Target, the FDX-ACB domain of the phenylalanine--tRNA ligase beta subunit from Leptospira biflexa serovar Patoc: SHFPQGQLDLSLIMNESDPTESFANLVKTLRIPELESVFVQTIFQGESVGEGKKSVTYRFILMSYDKTFTQDRFKELSDRLVETAKSNGYSLR

Starting antibody Fv: VH: EVQLVQSGAEVKKPGASVKVSCKASGYTFILHAMHWVRQAPGQGLEWIGYIATFSGTTTYRRKFQGRVTMTADTSTSTVYMELSSLRSEDTAVYYCARESDKYSAMAYWGQGTLVTVSS VL: DVQVTQSPSSLSASVGDRVTITCRSSQSLVDSRGTNLLSWYLHKPGKAPQLLIYEASNRASGVPDRFSGSGSGTDFTLTISSLQPEDFATYYCQQSVSTVRTFGQGTKVEIK

Backbone model:
């Protein structure tokens, strides 16, 4: 890409036993044209997250091949990812 | 148009199990979890749990943990809730419900399934 | 679990009255993006529950403007500005800040 890479992070609370890749794979089914990759950045467990729960931070690498990302487009994609997470029962951290 | 159509009323004896179905249409099934809520006679609404339809992962309210099992069949766009070791206090109308596309509130509801547990 | 408690448990009112129902949470219902994750439902015998208010203050599609929600954090209010005959029902608040959703115990609004 000749345009700057974009990046979004999203932290979700889920059950400790839930596979981390489930959300990443769900997001891939959305076929977001700018989404180059999604991966788990960090996993956190502790008292602040709750017993039996974990916080998983996903990093989304966004590439555009025809223009620079606008603030509005970043917000649109961020909102869509948040809506997808909430619709599937995840909580935001 | 989002539609959730549930299976018909059930009469069960104590100690038995019941499996209620919820067939979804009018949206992309794997993008939305399905919630189950019940109301016993004279009681308020009680959330039971949900299933993430894409992955099959579930979250149940603690009081139902060990007695409830939710499953999803993506080929038929149908969610099932099975409740075991039934007691008379499990007599209730059971609803499936889906949250909105954009916010965490239950905008779509099935018609309800009456489950009666009597000896 | 996050507890939400409604007040009052029941009330009697006449058509045209202004009705307020409160919902108090055991912990904040604000998510990391600043959204209050509290919703209000109307429930009548023999019918599925109906969503009225989402995210504390937004009216769901098709809900009359006499219904309004307010509040933030732990304290929330549903207001019916001029009660109509079809509004006699039981009302529930519900939190979705936790993966484990919980409903309030309900407030029955009865005709005086």
């Amino acid at each position: 890409s000749h345009f700057p890479q974009g990046q979004l992070d999203l932290s979700l609370i889920m059950n400790e036993s839930d596979p981390t890749e489930s959300f990443a794979n769900l997001v891939k089914t959305l076929r977001i044209p700018e989404l180059e990759s999604v991966f788990v950045q960090t996993i956190f467990q502790g008292e602040s997250v709750g017993e039996g729960k974990k916080s998983v931070t996903y990093r989304f690498i966004l590439m555009s091949y025809d223009k620079t990302f606008t603030q509005d487009r970043f917000k649109e994609l961020s909102d869509r990812l948040v809506e997808t997470a909430k619709s599937n029962g995840y909580s935001l951290r | 148009e989002v539609q959730l159509v549930q299976s018909g009323a059930e009469v069960k004896k104590p100690g038995a199990s019941v499996k209620v179905s919820c067939k979804a249409s009018g949206y992309t099934f794997i993008l939305h979890a399905m919630h189950w809520v019940r109301q016993a006679p004279g009681q308020g609404l009680e959330w039971i749990g949900y299933i993430a339809t894409f992955s099959g992962t579930t979250t149940y309210r603690r009081k139902f943990q060990g007695r409830v099992t939710m499953t999803a069949d993506t080929s038929t766009s149908t969610v099932y809730m099975e409740l075991s070791s039934l007691r008379s206090e499990d007599t209730a109308v059971y609803y499936c419900a889906r949250e909105s596309d954009k916010y965490s509130a239950m905008a779509y509801w099935g018609q309800g399934t009456l489950v009666t547990v009597s000896s | 679990d996050v507890q939400v408690t409604q007040s009052p448990s029941s009330l009697s009112a006449s058509v045209g009255d202004r009705v307020t129902i409160t919902c108090r949470s055991s912990q904040s219902l604000v998510d990391s993006r600043g959204t209050n994750l509290l919703s209000w439902y109307l429930h009548k015998p023999g019918k599925a529950p109906q969503l009225l208010i989402y995210e504390a203050s937004n009216r769901a599609s098709g809900v009359p403007d006499r219904f309004s929600g307010s509040g933030s954090g732990t304290d929330f209010t549903l207001t019916i500005s001029s009660l109509q005959p079809e509004d006699f029902a039981t009302y529930y608040c519900q939190q979705s800040v936790s993966t484990v959703r919980t409903f309030g115990q309900g407030t029955k609004v009865e005709i005086k």

The site centred on target residues 78 to 93, where a helix ran into a loop, flanked by N15, K53 and the helix carrying N25, L26 and T29. Target residues have no prefix here; H: and L: mark the antibody's heavy and light chains, each numbered sequentially. H:F54 lay against the flanking helix, H:L31 and H:A33 made backbone hydrogen bonds to N88 and S87 respectively, L:D31 formed a salt bridge with K86, and L:T99 hydrogen-bonded to K53 and S91. All structures and binding outcomes were computed, with no experiment behind them.

The starting Fv served as the first reference. H:L31N + H:F54N + H:E99Q + H:S104A was predicted to diminish binding sharply. H:L31 had rested on L30 and H:F54 on the neighbouring helix surface, while the other two only grazed K86. The mutant could not be placed reliably, so lost hydrophobic contact was just one possible cause.

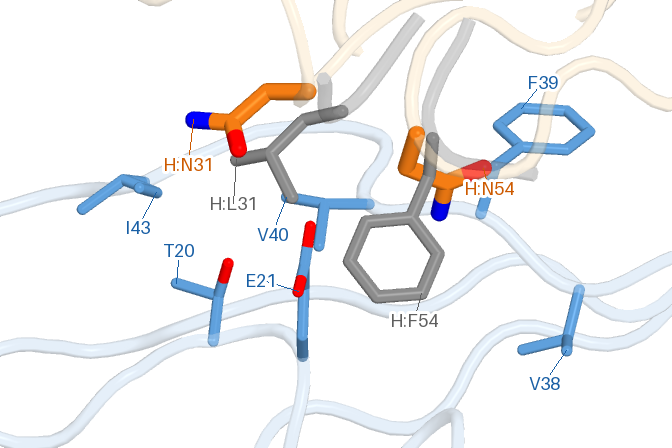
H:L31N and H:F54N near T20, E21 and F39, with the reference superimposed, old side chains in gray, new ones in orange and target residues in blue. Each close-up shows one of several predicted models, with close polar atoms joined by dashes; some don't hold up in repeat predictions, and the text doesn't count them.

H:K102H + L:D31R was predicted to bind far more weakly. H:K102 had hardly reached E83, but L:D31 had paired with K86. Arginine there would turn attraction into repulsion, a plausible explanation, although no dependable model of the complex emerged.

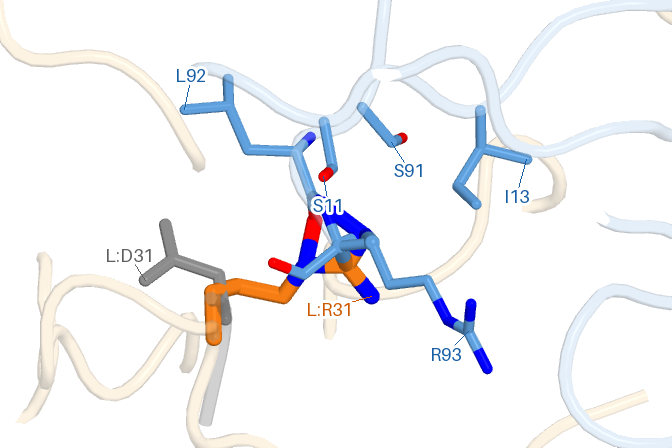
L:D31R near S91, L92 and R93, with the reference superimposed.

H:I30L + H:T58N was predicted to be tolerated, without displacing the reference. H:L30 remained at the margin of L26 and N88, and H:N58 kept the hydrogen bond to N15. That bond used the antibody's backbone, probably leaving some freedom in the side chain.

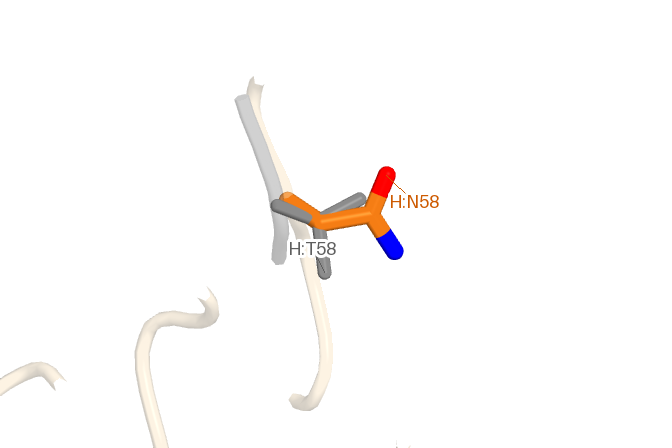
H:T58N, with no target residue near enough to be drawn.

For H:F54Y + L:T99Y, the prediction was a large loss of binding. One mutation added a hydroxyl to the ring against L26; the other put a bulky ring where threonine had fitted beside K53, Y90 and S91. Crowding was conceivable at either site, but the pose was too uncertain to tell.

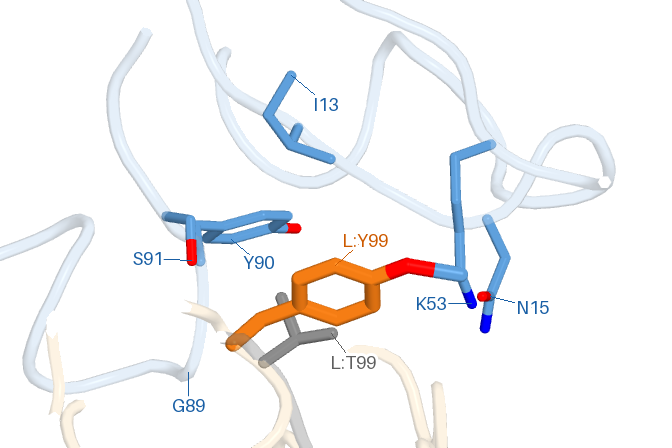
L:T99Y among N15, K53, Y90 and S91.

H:L31D + H:E99L + H:K102S + L:L37E was predicted to be severely damaging. It placed a charge where leucine had met L30 and altered positions that had skimmed K86 and E83. Without a trustworthy pose, no single mutation could be blamed.

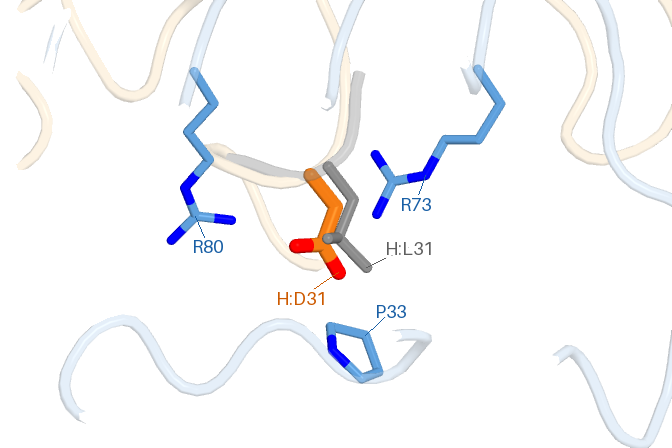
H:L31D near P33, R73 and R80, with the reference superimposed.

H:K102Y + L:T99Y was predicted to diminish binding greatly and yielded no reliable complex. Both mutants carrying L:T99Y had now fared badly with different partners, suggesting that tyrosine was a poor substitute for the small group that hydrogen-bonded to K53.

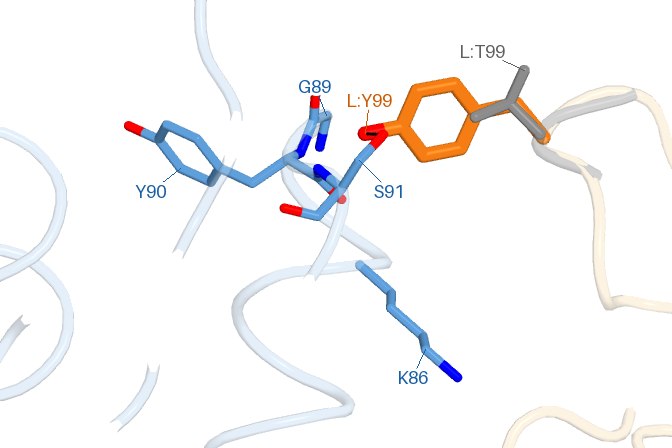
L:T99Y near K86, G89, Y90 and S91, with the reference superimposed.

H:I30S + H:A33Y + H:T59N + H:S104Q left predicted binding about unchanged, but the antibody sat differently. H:Y33 bonded to R73 and E76, whereas alanine had met S87 and N88. H:S30 reached E83, H:Q104 bonded to the backbone of L30 and R31, and H:N59 lost the link to N15. A similar outcome could thus conceal a different interface. The reference stayed.

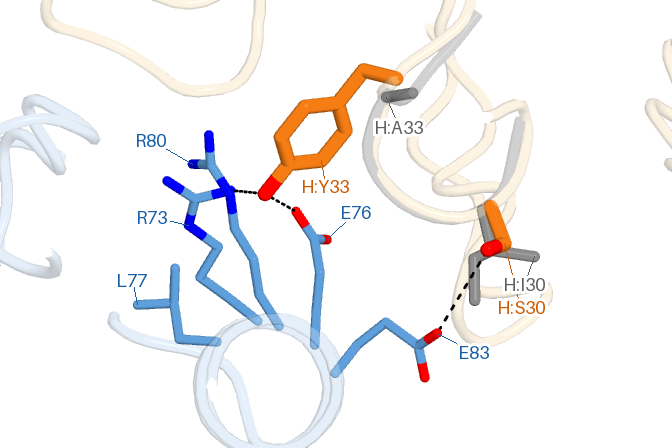
H:A33Y and H:I30S near R73, E76, R80 and E83, with the reference superimposed.

H:E99N + L:T99N was predicted to boost binding greatly and became the reference. Where glutamate had only brushed K86, H:N99 hydrogen-bonded to its backbone and lay against S87. H:L31, H:H32 and H:S100 also gained hydrogen bonds to S87. L:N99 gave up packing on Y90 but added a bond to N15 while keeping those to K53 and S91. Asparagine's short amide can both donate and accept hydrogen bonds, which probably suited these polar spots, though the two contributions could not be separated.

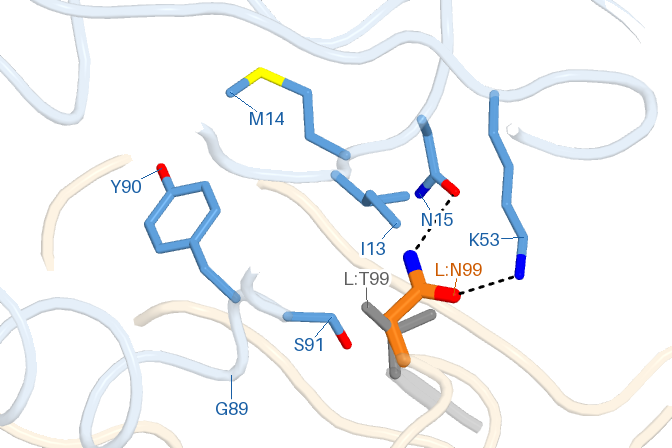
L:T99N among N15, K53, Y90 and S91.

Built on that reference, H:L31N + H:F54N + L:E55W + L:S98Y was predicted to bind much more weakly. It removed the ring on the flanking helix and substituted large aromatics for L:E55, a salt-bridge partner of K86, and L:S98, a hydrogen-bond partner of K53. Any of these could have mattered; the new contacts could not be modelled with confidence.

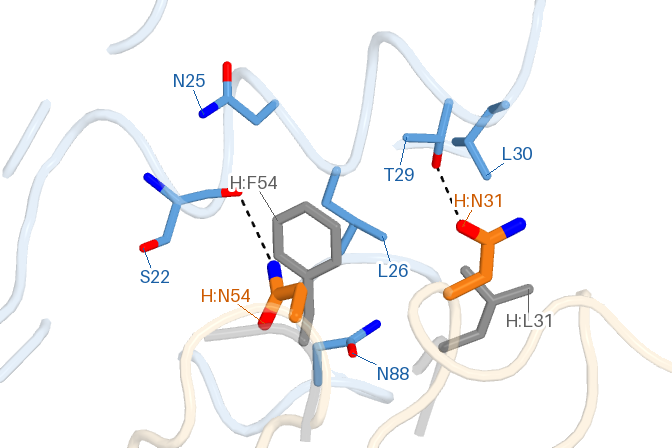
H:L31N and H:F54N beside N25, L26, T29 and L30.

H:I30Q + H:T59H + H:S104Y was predicted to diminish binding. H:Q30 stayed peripheral, H:H59 still bonded to N15, and H:Y104 gained contact with K86 and Y90. However, H:F54 shifted from N25 and T29 towards S22 and N88, and H:L31 lost its bond to S87. The added bulk may have disturbed the fit elsewhere.

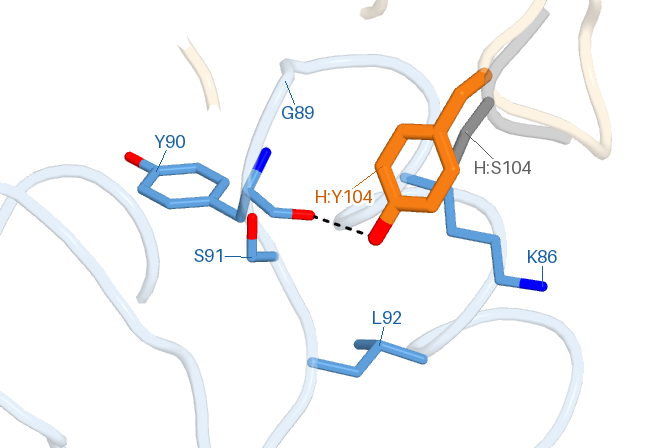
H:S104Y beside K86 and Y90.

H:L31N + L:V100T was predicted to be neutral and was not kept. H:N31 preserved the backbone bonds to S87 and N88, and L:T100 only approached K53. Leucine was therefore dispensable here, hinting that the earlier losses involving H:L31N depended on its companions.

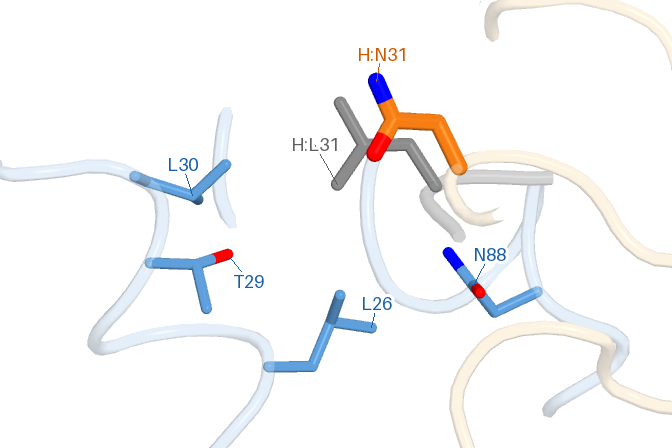
H:L31N near L26, T29, L30 and N88.

H:F54S + L:R33Y + L:N99D was predicted to be highly damaging. Serine scarcely reached the helix that phenylalanine had covered. L:Y33 still lay on V82 and L92 and reached D9 and L10, but lacked arginine's hydrogen bond to S78 and salt bridge to D79. L:D99 paired with K53 but lost N15. The new salt bridge apparently could not offset these losses.

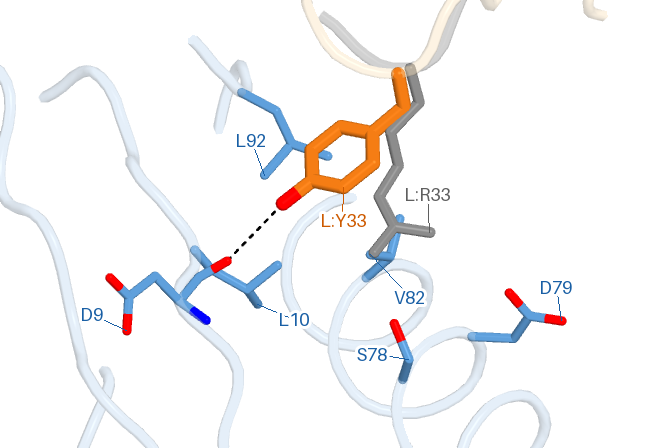
L:R33Y among D9, L10, S78, D79, V82 and L92.

With H:H32F + H:K102S, predicted binding hardly moved, and the reference stood. H:F32 replaced a hydrogen bond to S87 with packing, and H:S102 touched E83 as lysine had. Neither original side chain seemed essential.

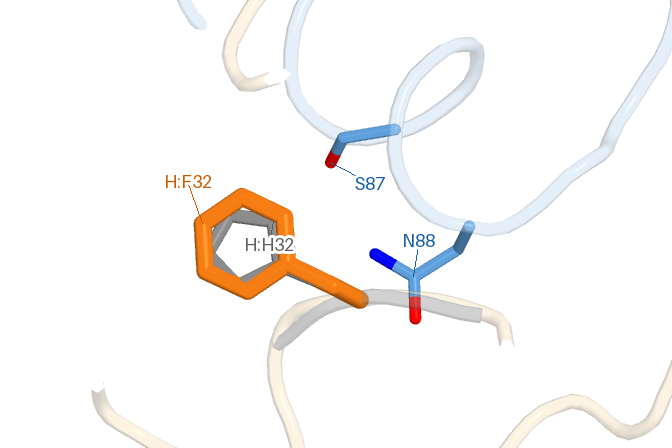
H:H32F beside S87 and N88.

H:T57E + H:T58H + H:N99I was predicted to be slightly advantageous and became the reference. H:E57 hydrogen-bonded to S22 and lay along D18 and P19, despite sharing the charge of D18, while H:K102 gained a salt bridge to E83. Against this, H:H58 lost the backbone bond to N15 and H:I99 the bond to K86. The small gain probably reflected a near balance.

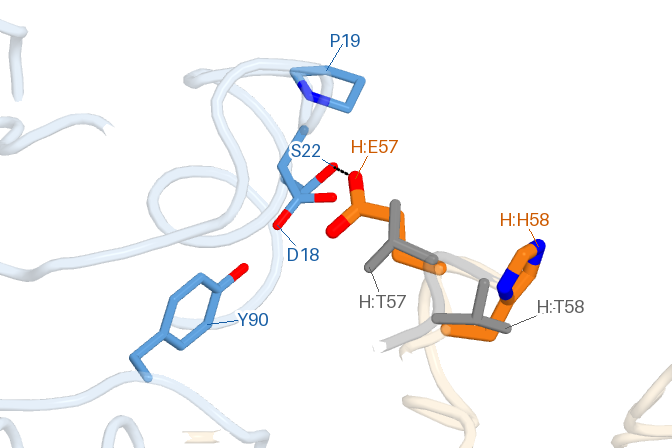
H:T57E and H:T58H near D18, P19, S22 and Y90.

H:L31N + H:H32F + H:E57T + L:V100T was predicted to bind far more weakly than this reference. H:T57 lost the bond to S22, H:N31 no longer rested on L30, and H:F32 packed against S87 instead of bonding to it. A new hydrogen bond from L:T100 to K53 evidently did not compensate.

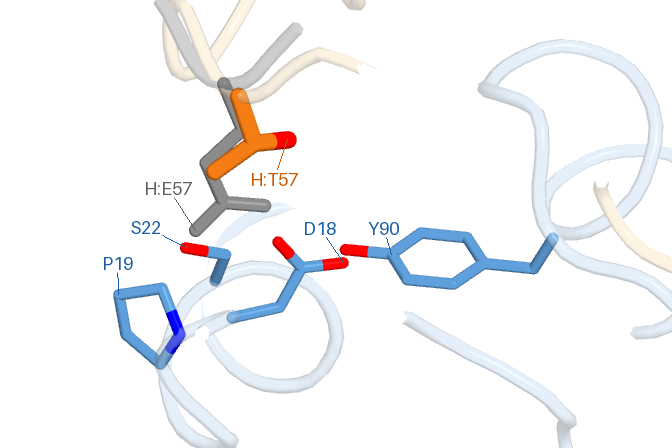
H:E57T near D18, P19, S22 and Y90.

H:H32F + L:V100T was predicted to be tolerated, leaving the reference in place. H:F32 again lay against S87, and L:T100 grazed K53. The preceding loss therefore seemed to require H:L31N, H:E57T or both. Since H:L31N had once been tolerated and earlier references carried H:T57, the surrounding sequence probably mattered.

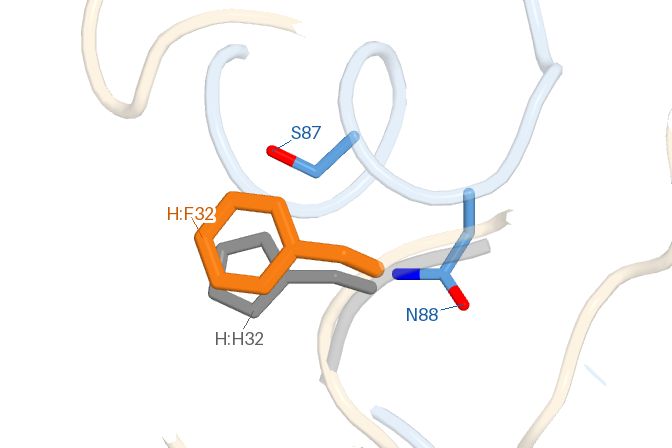
H:H32F next to S87 and N88.

H:E57T + H:H58T + H:I99N + L:L37E was predicted to bind slightly more tightly and became the reference. The heavy-chain reversions surrendered the bond to S22 but restored those to N15, the K86 backbone and S87. L:E37 formed a salt bridge with K86, which leucine had barely reached. As the only difference from the earlier H:E99N + L:T99N reference, L:L37E appeared modestly helpful, despite having first occurred in a mutant that fared badly.

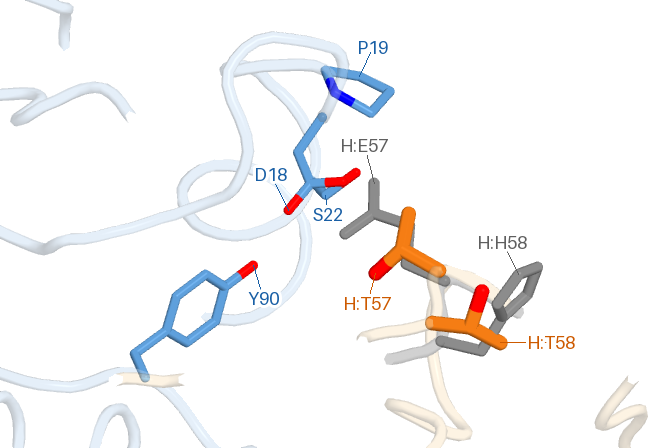
H:E57T and H:H58T near D18, P19, S22 and Y90.

The best design overall thus carried H:E99N + L:L37E + L:T99N. Its interface was modelled with confidence, and it was predicted to bind far more tightly than the starting Fv.

Final sequence: VH: EVQLVQSGAEVKKPGASVKVSCKASGYTFILHAMHWVRQAPGQGLEWIGYIATFSGTTTYRRKFQGRVTMTADTSTSTVYMELSSLRSEDTAVYYCARNSDKYSAMAYWGQGTLVTVSS VL: DVQVTQSPSSLSASVGDRVTITCRSSQSLVDSRGTNELSWYLHKPGKAPQLLIYEASNRASGVPDRFSGSGSGTDFTLTISSLQPEDFATYYCQQSVSNVRTFGQGTKVEIK

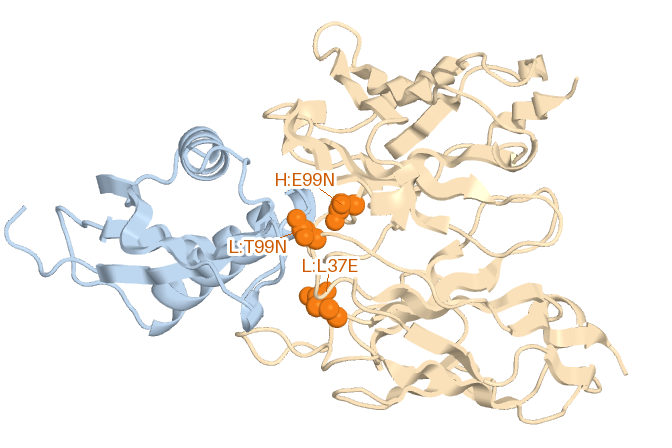
The final complex, with the target pale blue, the antibody pale orange, and H:E99N, L:L37E and L:T99N as orange spheres.

For this target, the predictions favored a binder that hydrogen-bonded along K86 to R93, often through backbone atoms. Short amides suited H:99, facing K86 and S87, and L:99, facing N15 and K53, although isoleucine at H:99 worked in one combination. They also favored acidic side chains around K86 at L:31, L:37 and L:55, arginine at L:33 beside S78 and D79, and phenylalanine at H:54 against N25, L26 and T29. H:30, H:32, H:58, H:102 and L:100 allowed more variety. The changes to avoid, inferred only from combined mutations, were tyrosine at L:99, a positive charge at L:31, bulky aromatics in place of the light chain's polar contacts, and replacement of H:F54.